# Fitting an antibody Fv to an aromatic patch on a head decoration protein

The surface this Fv covers on the head decoration protein consists of a loop rich in aromatic and amide side chains, next to strands that expose hydrophobic residues. Both the structures and the outcomes described here are predictions, with no affinity measurements behind them.

Target sequence: MRQSSTQIIDSQVNILKYNQYFLPVNLKVAKTAATLNSNGVLQAGTIVDSTGKAVNDGTAFGIVYEDVDFNNSTGTENAAVLIFGFIDASKLPVAPSDTAKAALNMIKFL

Starting Fv: VH: QVQLVQSGAEVKKPGASVKVSCKASGYTFTSYLYHWVRQAPGQGLEWMGRILPKYNFQKYAPRLQDRVTMTRDTSTSTVYMELSSLRSEDTAVYYCARDEGEFFKFEGGMAYWGQGTTVTVSS VL: DVVMTQSPLSLPVTLGQPASISCKSSQSIDDEFLFLMLNWFQQRPGQSPRRLIYKASNRASGVPDRFSGSGSGTDFTLKISRVEAEDVGVYYCMQDLASPYTFGQGTRLEIK

Modelled complex:
Amino acid sequence: MRQSSTQIIDSQVNILKYNQYFLPVNLKVAKTAATLNSNGVLQAGTIVDSTGKAVNDGTAFGIVYEDVDFNNSTGTENAAVLIFGFIDASKLPVAPSDTAKAALNMIKFL
Amino acid sequence: QVQLVQSGAEVKKPGASVKVSCKASGYTFTSYLYHWVRQAPGQGLEWMGRILPKYNFQKYAPRLQDRVTMTRDTSTSTVYMELSSLRSEDTAVYYCARDEGEFFKFEGGMAYWGQGTTVTVSS
Amino acid sequence: DVVMTQSPLSLPVTLGQPASISCKSSQSIDDEFLFLMLNWFQQRPGQSPRRLIYKASNRASGVPDRFSGSGSGTDFTLKISRVEAEDVGVYYCMQDLASPYTFGQGTRLEIK
């Protein structure tokens, strides 16, 4: 079992402007639903729908707070997903669309 | 009117744990931040952490995070602070406090305070 | 941690005269989006703290208008225009921009 502790940690720490004013929720994500990068990771900063699929449209639910490693997954993992916070959009791996920003109505993009 | 009523004074030995309660009344409980702040005799105020009951989301002062646990019981509108591995320097009055507005309102913290709970740690 | 430094630590004041308490932060709490996250509390002898001021200059509900707050960046001030006997106690500033939240050391106000 591997912790999500690779070289990506610095980027996930930098997406929040304020370390006190954010709200993560736990989202149970099936490996088959998740959008994984080439390292088998659901990357921090990914905009997701309520299943953990990467989206950039009006189905957006939240933003992945820290990397989720699926390489040794038993089928589902818990993802910490931001639903509220002050986020530097330039730090996200994909620039959020206007429709995704509108759906993420408790997130302030900076 | 907002009221925060805390449990009574405690006397503990070093190495024990203490659990202080803070009961909210007069309003909807779950959407506000509740803080715990302590004050050693003759000393200033120290923030220990906070809980948002609706999401069971805690954030602790780093210096205490290994020993403090904050919980809630939504059926009784009560938040709890438990401090383990007590030392004599944990002797203090422990206060709960609530923000003025719901979490997203940014109206300044700790608008309403409980009466305080004296915890004495002595052998 | 953001260190909050109050001065003076002891403040004897003649009844009816003004009082002024300084609070300085080790780093700016005056930010583009969440700024002036500075609060003032009063603790009367034997009582719980009571919030006086939030966001540097806003009086909390029920606080007399003789209390005022000002400042920006790292320098903040609480003023009492005419000290009354009921104002005896310890005054604390607190920042709530960054975790952990931190208080100043306190200023004891006394009537001389």

HC and LC mark the binder's heavy and light chains, and numbering runs sequentially along each chain. At the start, both chains meet the target loop from K17 to F22. HC also covers target L23, P24 and F84, LC reaches target L110, and the two share target F86. Each variant is built on and compared with the template, meaning the best design so far.

## 1. HC F57R and HC F103Y

Predicted affinity decreases with HC F57R and HC F103Y. In the template, HC F57 in CDR-H2 lies against target F22, L23 and P24, while HC F103 in CDR-H3 meets target F22 and F84. The variant cannot be placed reliably. Adding a charge and a hydroxyl to this nonpolar patch is a plausible cause, though either change could be responsible.

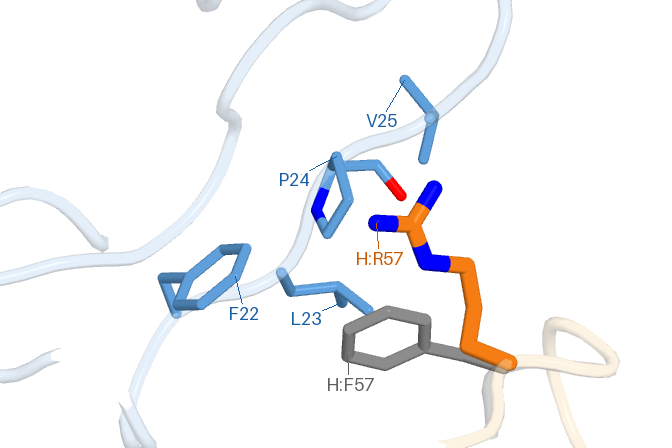
HC F57R is overlaid on the template's pose near target F22, L23, P24 and V25, with the old side chain gray, the new one orange and target residues blue. The close-ups each come from a single predicted structure, whose polar contacts are dashed; the text counts only contacts that most of the models share.

## 2. LC F33Y

LC F33Y is predicted to be tolerated, with no clear gain, so the template stays. Either ring at this CDR-L1 position contacts target K17, Y18, F86 and L110. The backbone hydrogen bond to target Y18 disappears, as does the bond from LC Y101 to target Y21. The preserved aromatic packing may be why little changes overall.

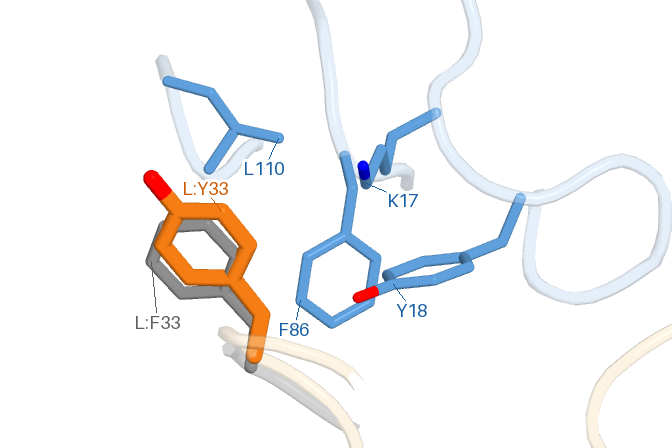
LC F33Y is shown among target K17, Y18, F86 and L110, with the old binder laid onto the new pose.

## 3. HC K59L

The calculation disfavors HC K59L. The CDR-H2 lysine donates a hydrogen bond to the backbone of target N19 and rests against target Q20. Leucine's side chain cannot make that bond, which probably matters in this template, although the variant yields no dependable pose to confirm it.

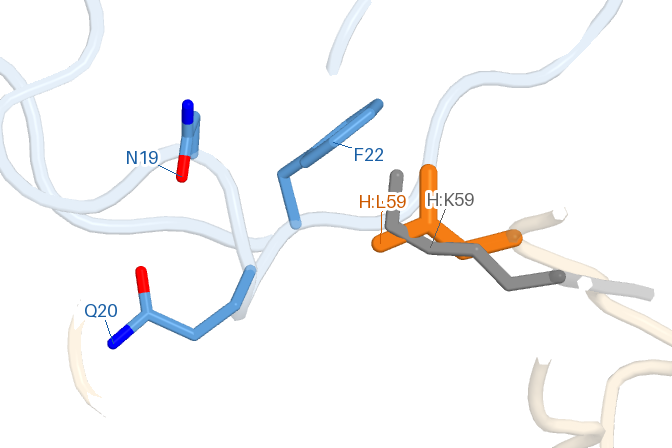
HC K59L is shown beside target N19, Q20 and F22.

## 4. HC Y55N and LC L34Y

With HC Y55N and LC L34Y, predicted affinity decreases sharply. HC Y55 normally covers target L23, and LC L34 nestles among target Y18, Y21 and F86 while its backbone bonds to that Y18. The new arrangement is uncertain. Asparagine may give up hydrophobic coverage, and tyrosine may be too bulky for a space already lined with rings.

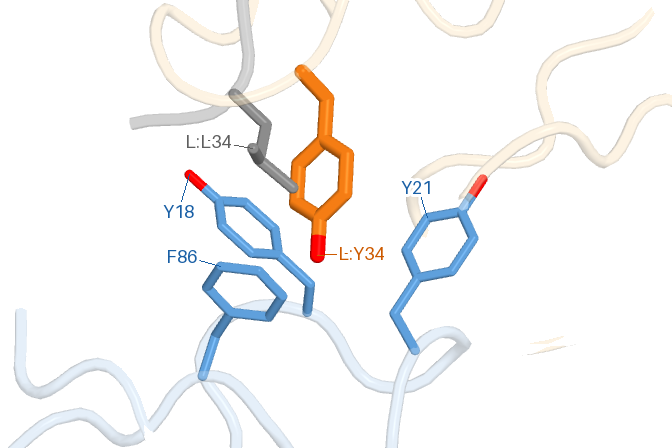
LC L34Y is shown among target Y18, Y21 and F86.

## 5. HC R50Q and HC F103L

Pairing HC R50Q with HC F103L is predicted to be damaging. HC R50 in CDR-H2 lies along target Q20 and hydrogen-bonds to its backbone, a reach that the shorter glutamine may lack. Leucine at HC 103 would offer target F22 and F84 less surface than phenylalanine does. No trustworthy pose emerges, and the two effects cannot be separated.

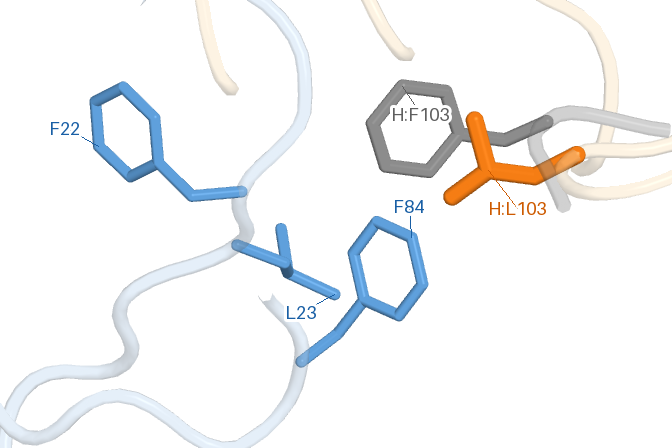
HC F103L is overlaid on the template's pose near target F22, L23 and F84.

## 6. HC Y55L and LC L34Q

The combination of HC Y55L and LC L34Q is strongly disfavored by the calculation. Its contacts are unresolved, so the explanation rests on the template. Leucine keeps HC 55 hydrophobic but removes the ring over target L23, while glutamine at LC 34 would put a polar amide among target Y18, Y21 and F86. As in variant 4, at least one of these two positions appears sensitive.

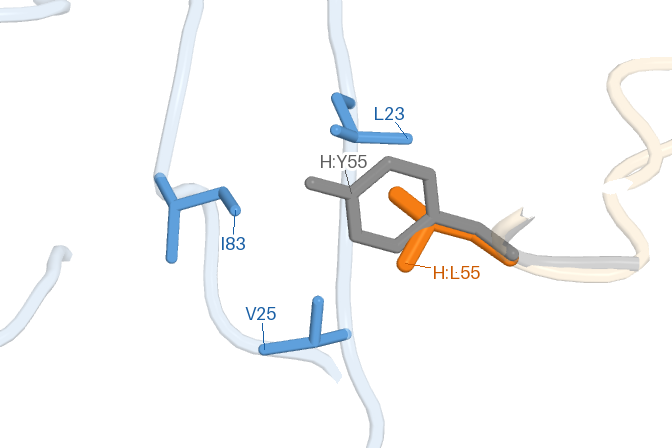
HC Y55L is overlaid on the template's pose near target L23, V25 and I83.

## 7. HC K59H and HC F106W

The modelled interface deteriorates with HC K59H and HC F106W. Histidine may not reach the target N19 backbone as lysine does. In CDR-H3, HC F106 fits against target Y21, F84 and F86, where the larger tryptophan could cause crowding. Both ideas are tentative because the variant has no well-defined placement.

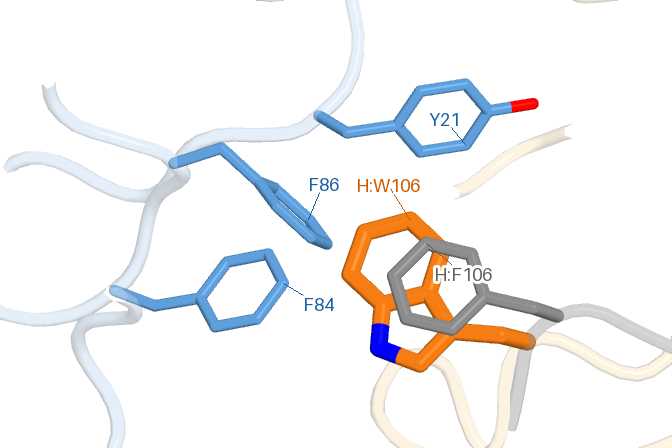
HC F106W is overlaid on the template's pose near target Y21, F84 and F86.

## 8. HC R50L and LC Y101W

Predicted affinity decreases when HC R50L accompanies LC Y101W. Both original residues touch target Q20, with HC R50 bonding to its backbone and LC Y101, in CDR-L3, bonding to target Y21. Leucine has no side-chain donor, and tryptophan replaces the phenol with a broader ring system. Either could disturb the fit around the loop, but the model leaves the new geometry unsettled.

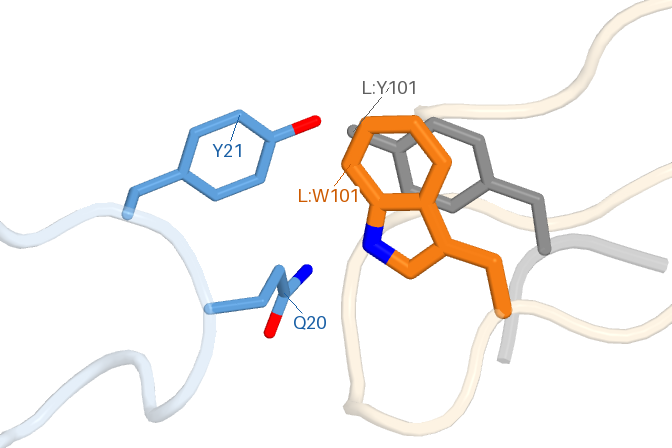
LC Y101W is shown beside target Q20 and Y21.

## 9. HC F106L

Predicted affinity increases with HC F106L, and this variant becomes the template. Leucine keeps the contacts with target Y21 and F86 but gives up target F84 in this model. Nearby, HC F104 gains contact with target L23, while LC Y101 loses its hydrogen bond to target Y21. A smaller hydrophobic side chain may let CDR-H3 settle more comfortably, which suggests that an aromatic patch does not need an aromatic partner at every position.

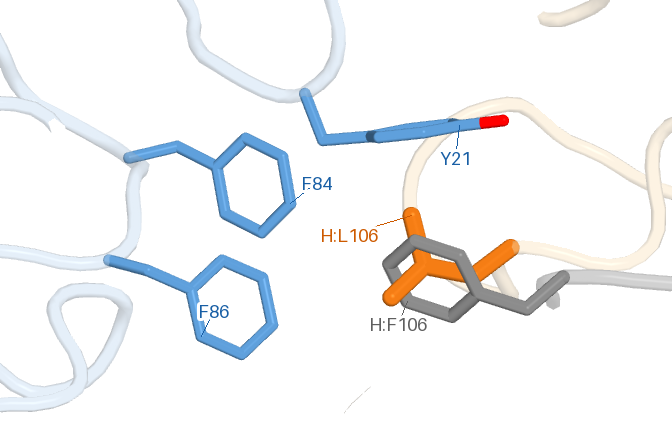
HC F106L is shown near target Y21, F84 and F86, with the old binder laid onto the new pose.

## 10. HC Y55I and HC L106F

Together, HC Y55I and HC L106F are predicted to be very damaging. Restoring phenylalanine next to target Y21 and F86 undoes the previous gain, so it probably explains part of the loss. Isoleucine may also cover target L23 less well than the flat tyrosine ring, although there is no reliable pose in which to check this.

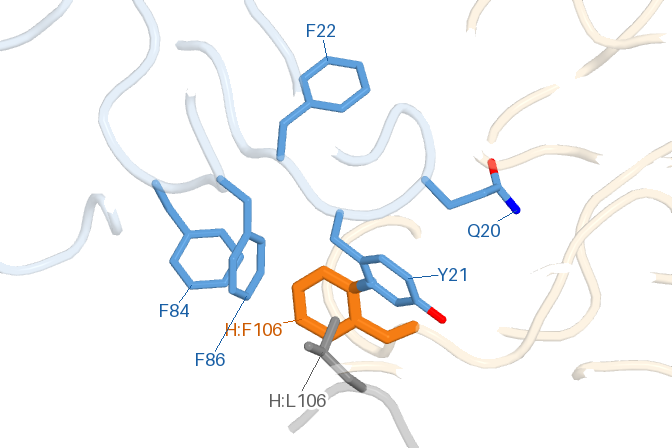
HC L106F is shown with target Q20, Y21, F22, F84 and F86.

## 11. LC F35P and LC Y101P

The modelled interface improves greatly with LC F35P and LC Y101P, and both are carried into the template. LC 35 makes no consistent target contact as either residue. Proline at LC 101 still touches target Q20, and LC S99 gains packing against target N19.

These small contact differences do not explain so large a gain. Proline restricts the backbone, so it might hold CDR-L1 or CDR-L3 in a suitable shape, and removing a large ring might relieve crowding. Neither change can be credited alone.

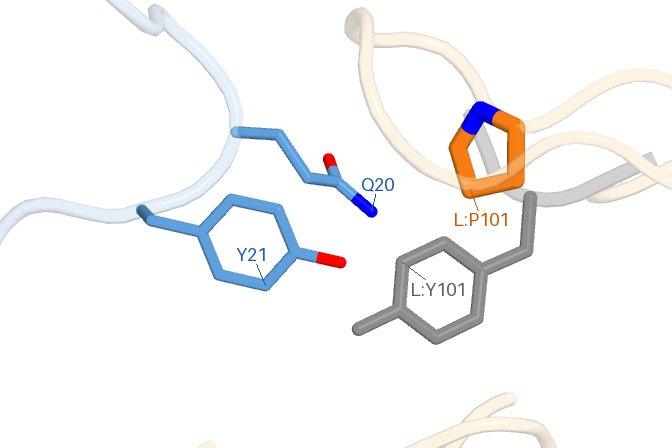
LC Y101P is shown beside target Q20 and Y21.

## 12. HC F103R and LC S99D

HC F103R with LC S99D brings a large decrease in predicted affinity. In the current template, HC F103 contacts target Y21, F22 and F84. LC S99 fits against target N19 and Q20, with a backbone hydrogen bond to the former and another hydrogen bond to the latter. The variant's position on the target is unclear, but each change would put a charge where shedding water is likely to be costly.

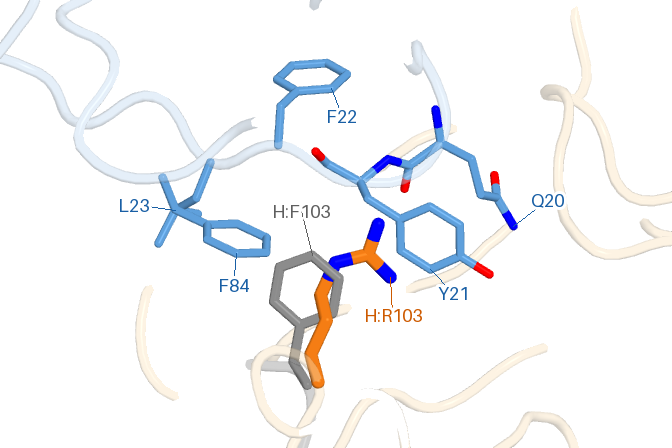
HC F103R is overlaid on the template's pose near target Q20, Y21, F22, L23 and F84.

## 13. HC F103V and LC L97F

Predicted affinity is about unchanged by HC F103V and LC L97F, and neither is kept. Valine retains target Y21 and F84 and trades target F22 for L23, while phenylalanine at LC 97 meets target Y18 as leucine does. HC K59 gains a bond to the target N19 backbone. However, HC R50 loses its packing against target Q20, and HC F57 and HC F104 lose target L23. These hydrophobic swaps seem to redistribute contacts without a net benefit.

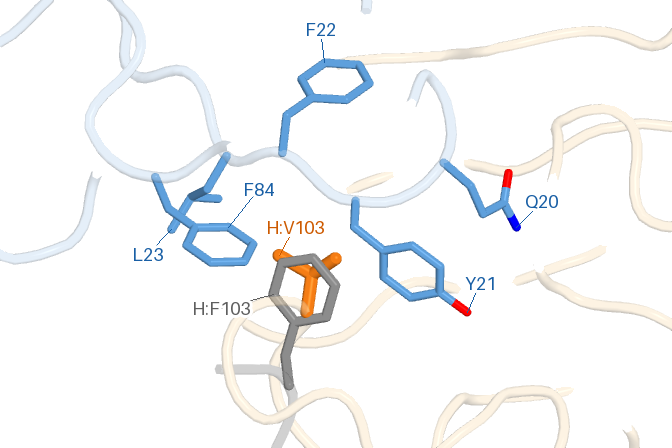
HC F103V is shown with target Q20, Y21, F22, L23 and F84.

## 14. LC D31F

The calculation strongly disfavors LC D31F. This CDR-L1 aspartate forms a salt bridge with target K17 and both touches and hydrogen-bonds to target Y18. Phenylalanine can supply neither polar interaction, and no convincing pose is found for it. Since this is a single change, the loss traces to LC 31, most likely to removing the partner of the target's lysine.

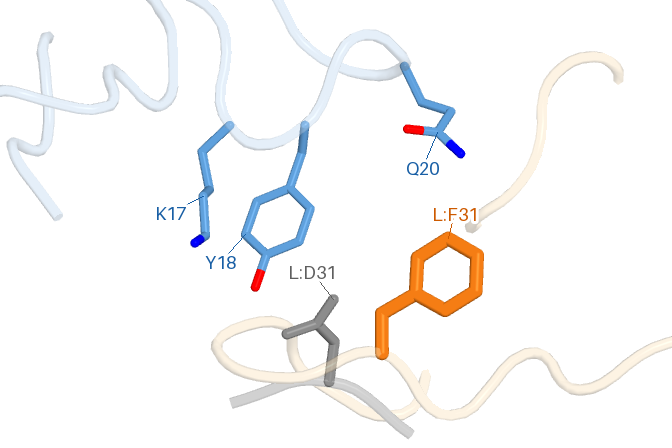
LC D31F is shown near target K17, Y18 and Q20.

## 15. HC K59L and LC F33Y

Combining HC K59L and LC F33Y is predicted to be advantageous, and both enter the template. LC Y33 keeps the packing against target Y18, F86 and L110 and adds target K108. HC K59 only grazes the target before the change, and leucine likewise just brushes target N19 and Q20.

On the starting template, HC K59L alone is disfavored and LC F33Y alone is neutral. Here the lysine already lacks its bond to target N19, so replacing it may cost little. The new contact with target K108 may help, but the gain can be assigned only to the pair.

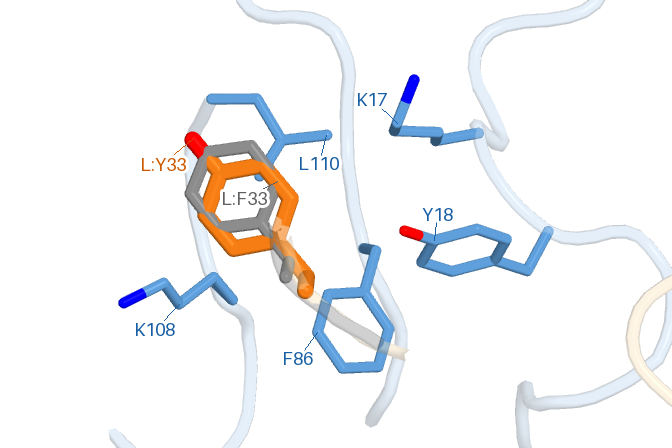
LC F33Y is shown among target K17, Y18, F86, K108 and L110.

## 16. LC M37W and LC L97Q

With LC M37W and LC L97Q, the modelled interface deteriorates severely. LC M37 sits against target Y21, whereas the larger tryptophan hardly engages it. Glutamine at LC 97 exchanges packing against target Y18 for a backbone hydrogen bond with target Q20.

Although HC L59 gains contact with target Q20, HC R50 loses a hydrogen bond to it. HC L106 loses target F84, which it touches in this template, and the salt bridge from LC D31 to target K17 breaks. Losses in both chains suggest that the whole Fv shifts.

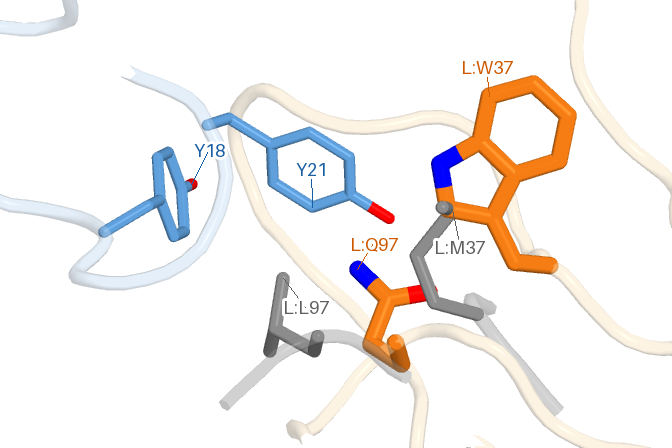
LC L97Q and LC M37W are shown with target Y18 and Y21.

## 17. LC L97D

LC L97D decreases predicted affinity and is not kept. Leucine rests against target Y18, but aspartate leaves that ring and only skims target Q20 and Y21. HC Y55 picks up target V25 and I83, yet HC R50 loses packing and a hydrogen bond at target Q20, and HC L106 loses target F84. Taken with variants 13 and 16, this suggests that target Y18 needs a nonpolar neighbor at LC 97.

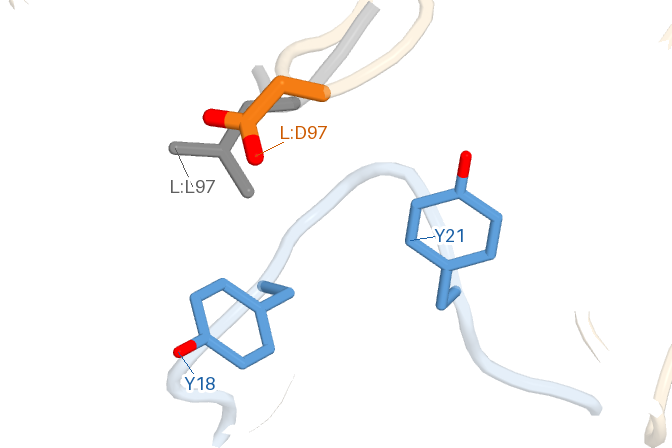
LC L97D is shown beside target Y18 and Y21.

## The best design and what this target wants

Variant 15 is the best design, and the calculation favors it strongly over the start. It carries HC K59L, HC F106L, LC F33Y, LC F35P and LC Y101P, and its interface is predicted with moderate confidence.

Final Fv: VH: QVQLVQSGAEVKKPGASVKVSCKASGYTFTSYLYHWVRQAPGQGLEWMGRILPKYNFQLYAPRLQDRVTMTRDTSTSTVYMELSSLRSEDTAVYYCARDEGEFFKLEGGMAYWGQGTTVTVSS VL: DVVMTQSPLSLPVTLGQPASISCKSSQSIDDEYLPLMLNWFQQRPGQSPRRLIYKASNRASGVPDRFSGSGSGTDFTLKISRVEAEDVGVYYCMQDLASPPTFGQGTRLEIK

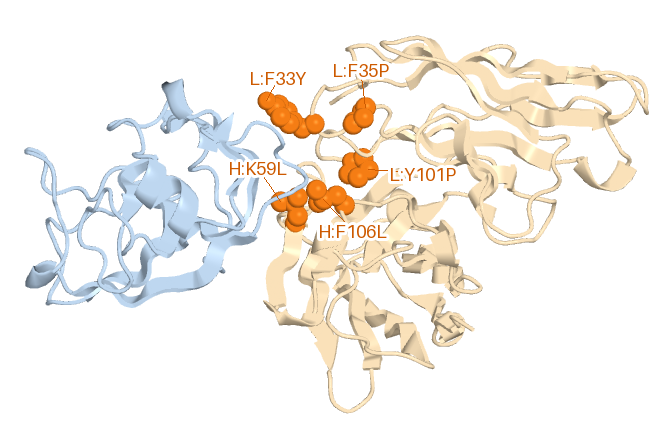
The final complex is shown with the target pale blue, the binder pale orange and the side chains that differ from the start as orange spheres.

The predictions favor hydrophobic side chains of moderate size around target Y18, Y21 and F86, namely leucine at HC 106, LC 34 and LC 97, and methionine at LC 37. Single changes support HC 106 and LC 97, while the other two rest on paired changes. An aromatic residue at LC 33 extends the coverage to target L110 and, as tyrosine in the final design, to target K108. The rings of HC Y55, F57, F103 and F104 cover the patch formed by target F22, L23, P24 and F84, though valine at HC 103 is tolerated in one pairing.

Along the target loop, the favored designs keep specific polar partners: LC D31 for target K17 and Y18, HC R50 for target Q20, and a small LC S99 for target N19 and Q20. Prolines at LC 35 and LC 101 are favored as a pair, and the preference at HC 59 appears to depend on the surrounding design.

The predictions argue against replacing the LC 31 acid with a nonpolar ring, putting an acid at LC 97, or using a large ring at HC 106. With less certainty, since the changes come in pairs, they also discourage charge against the hydrophobic patch, extra bulk at LC 34 or LC 37, and giving up HC Y55 or HC R50.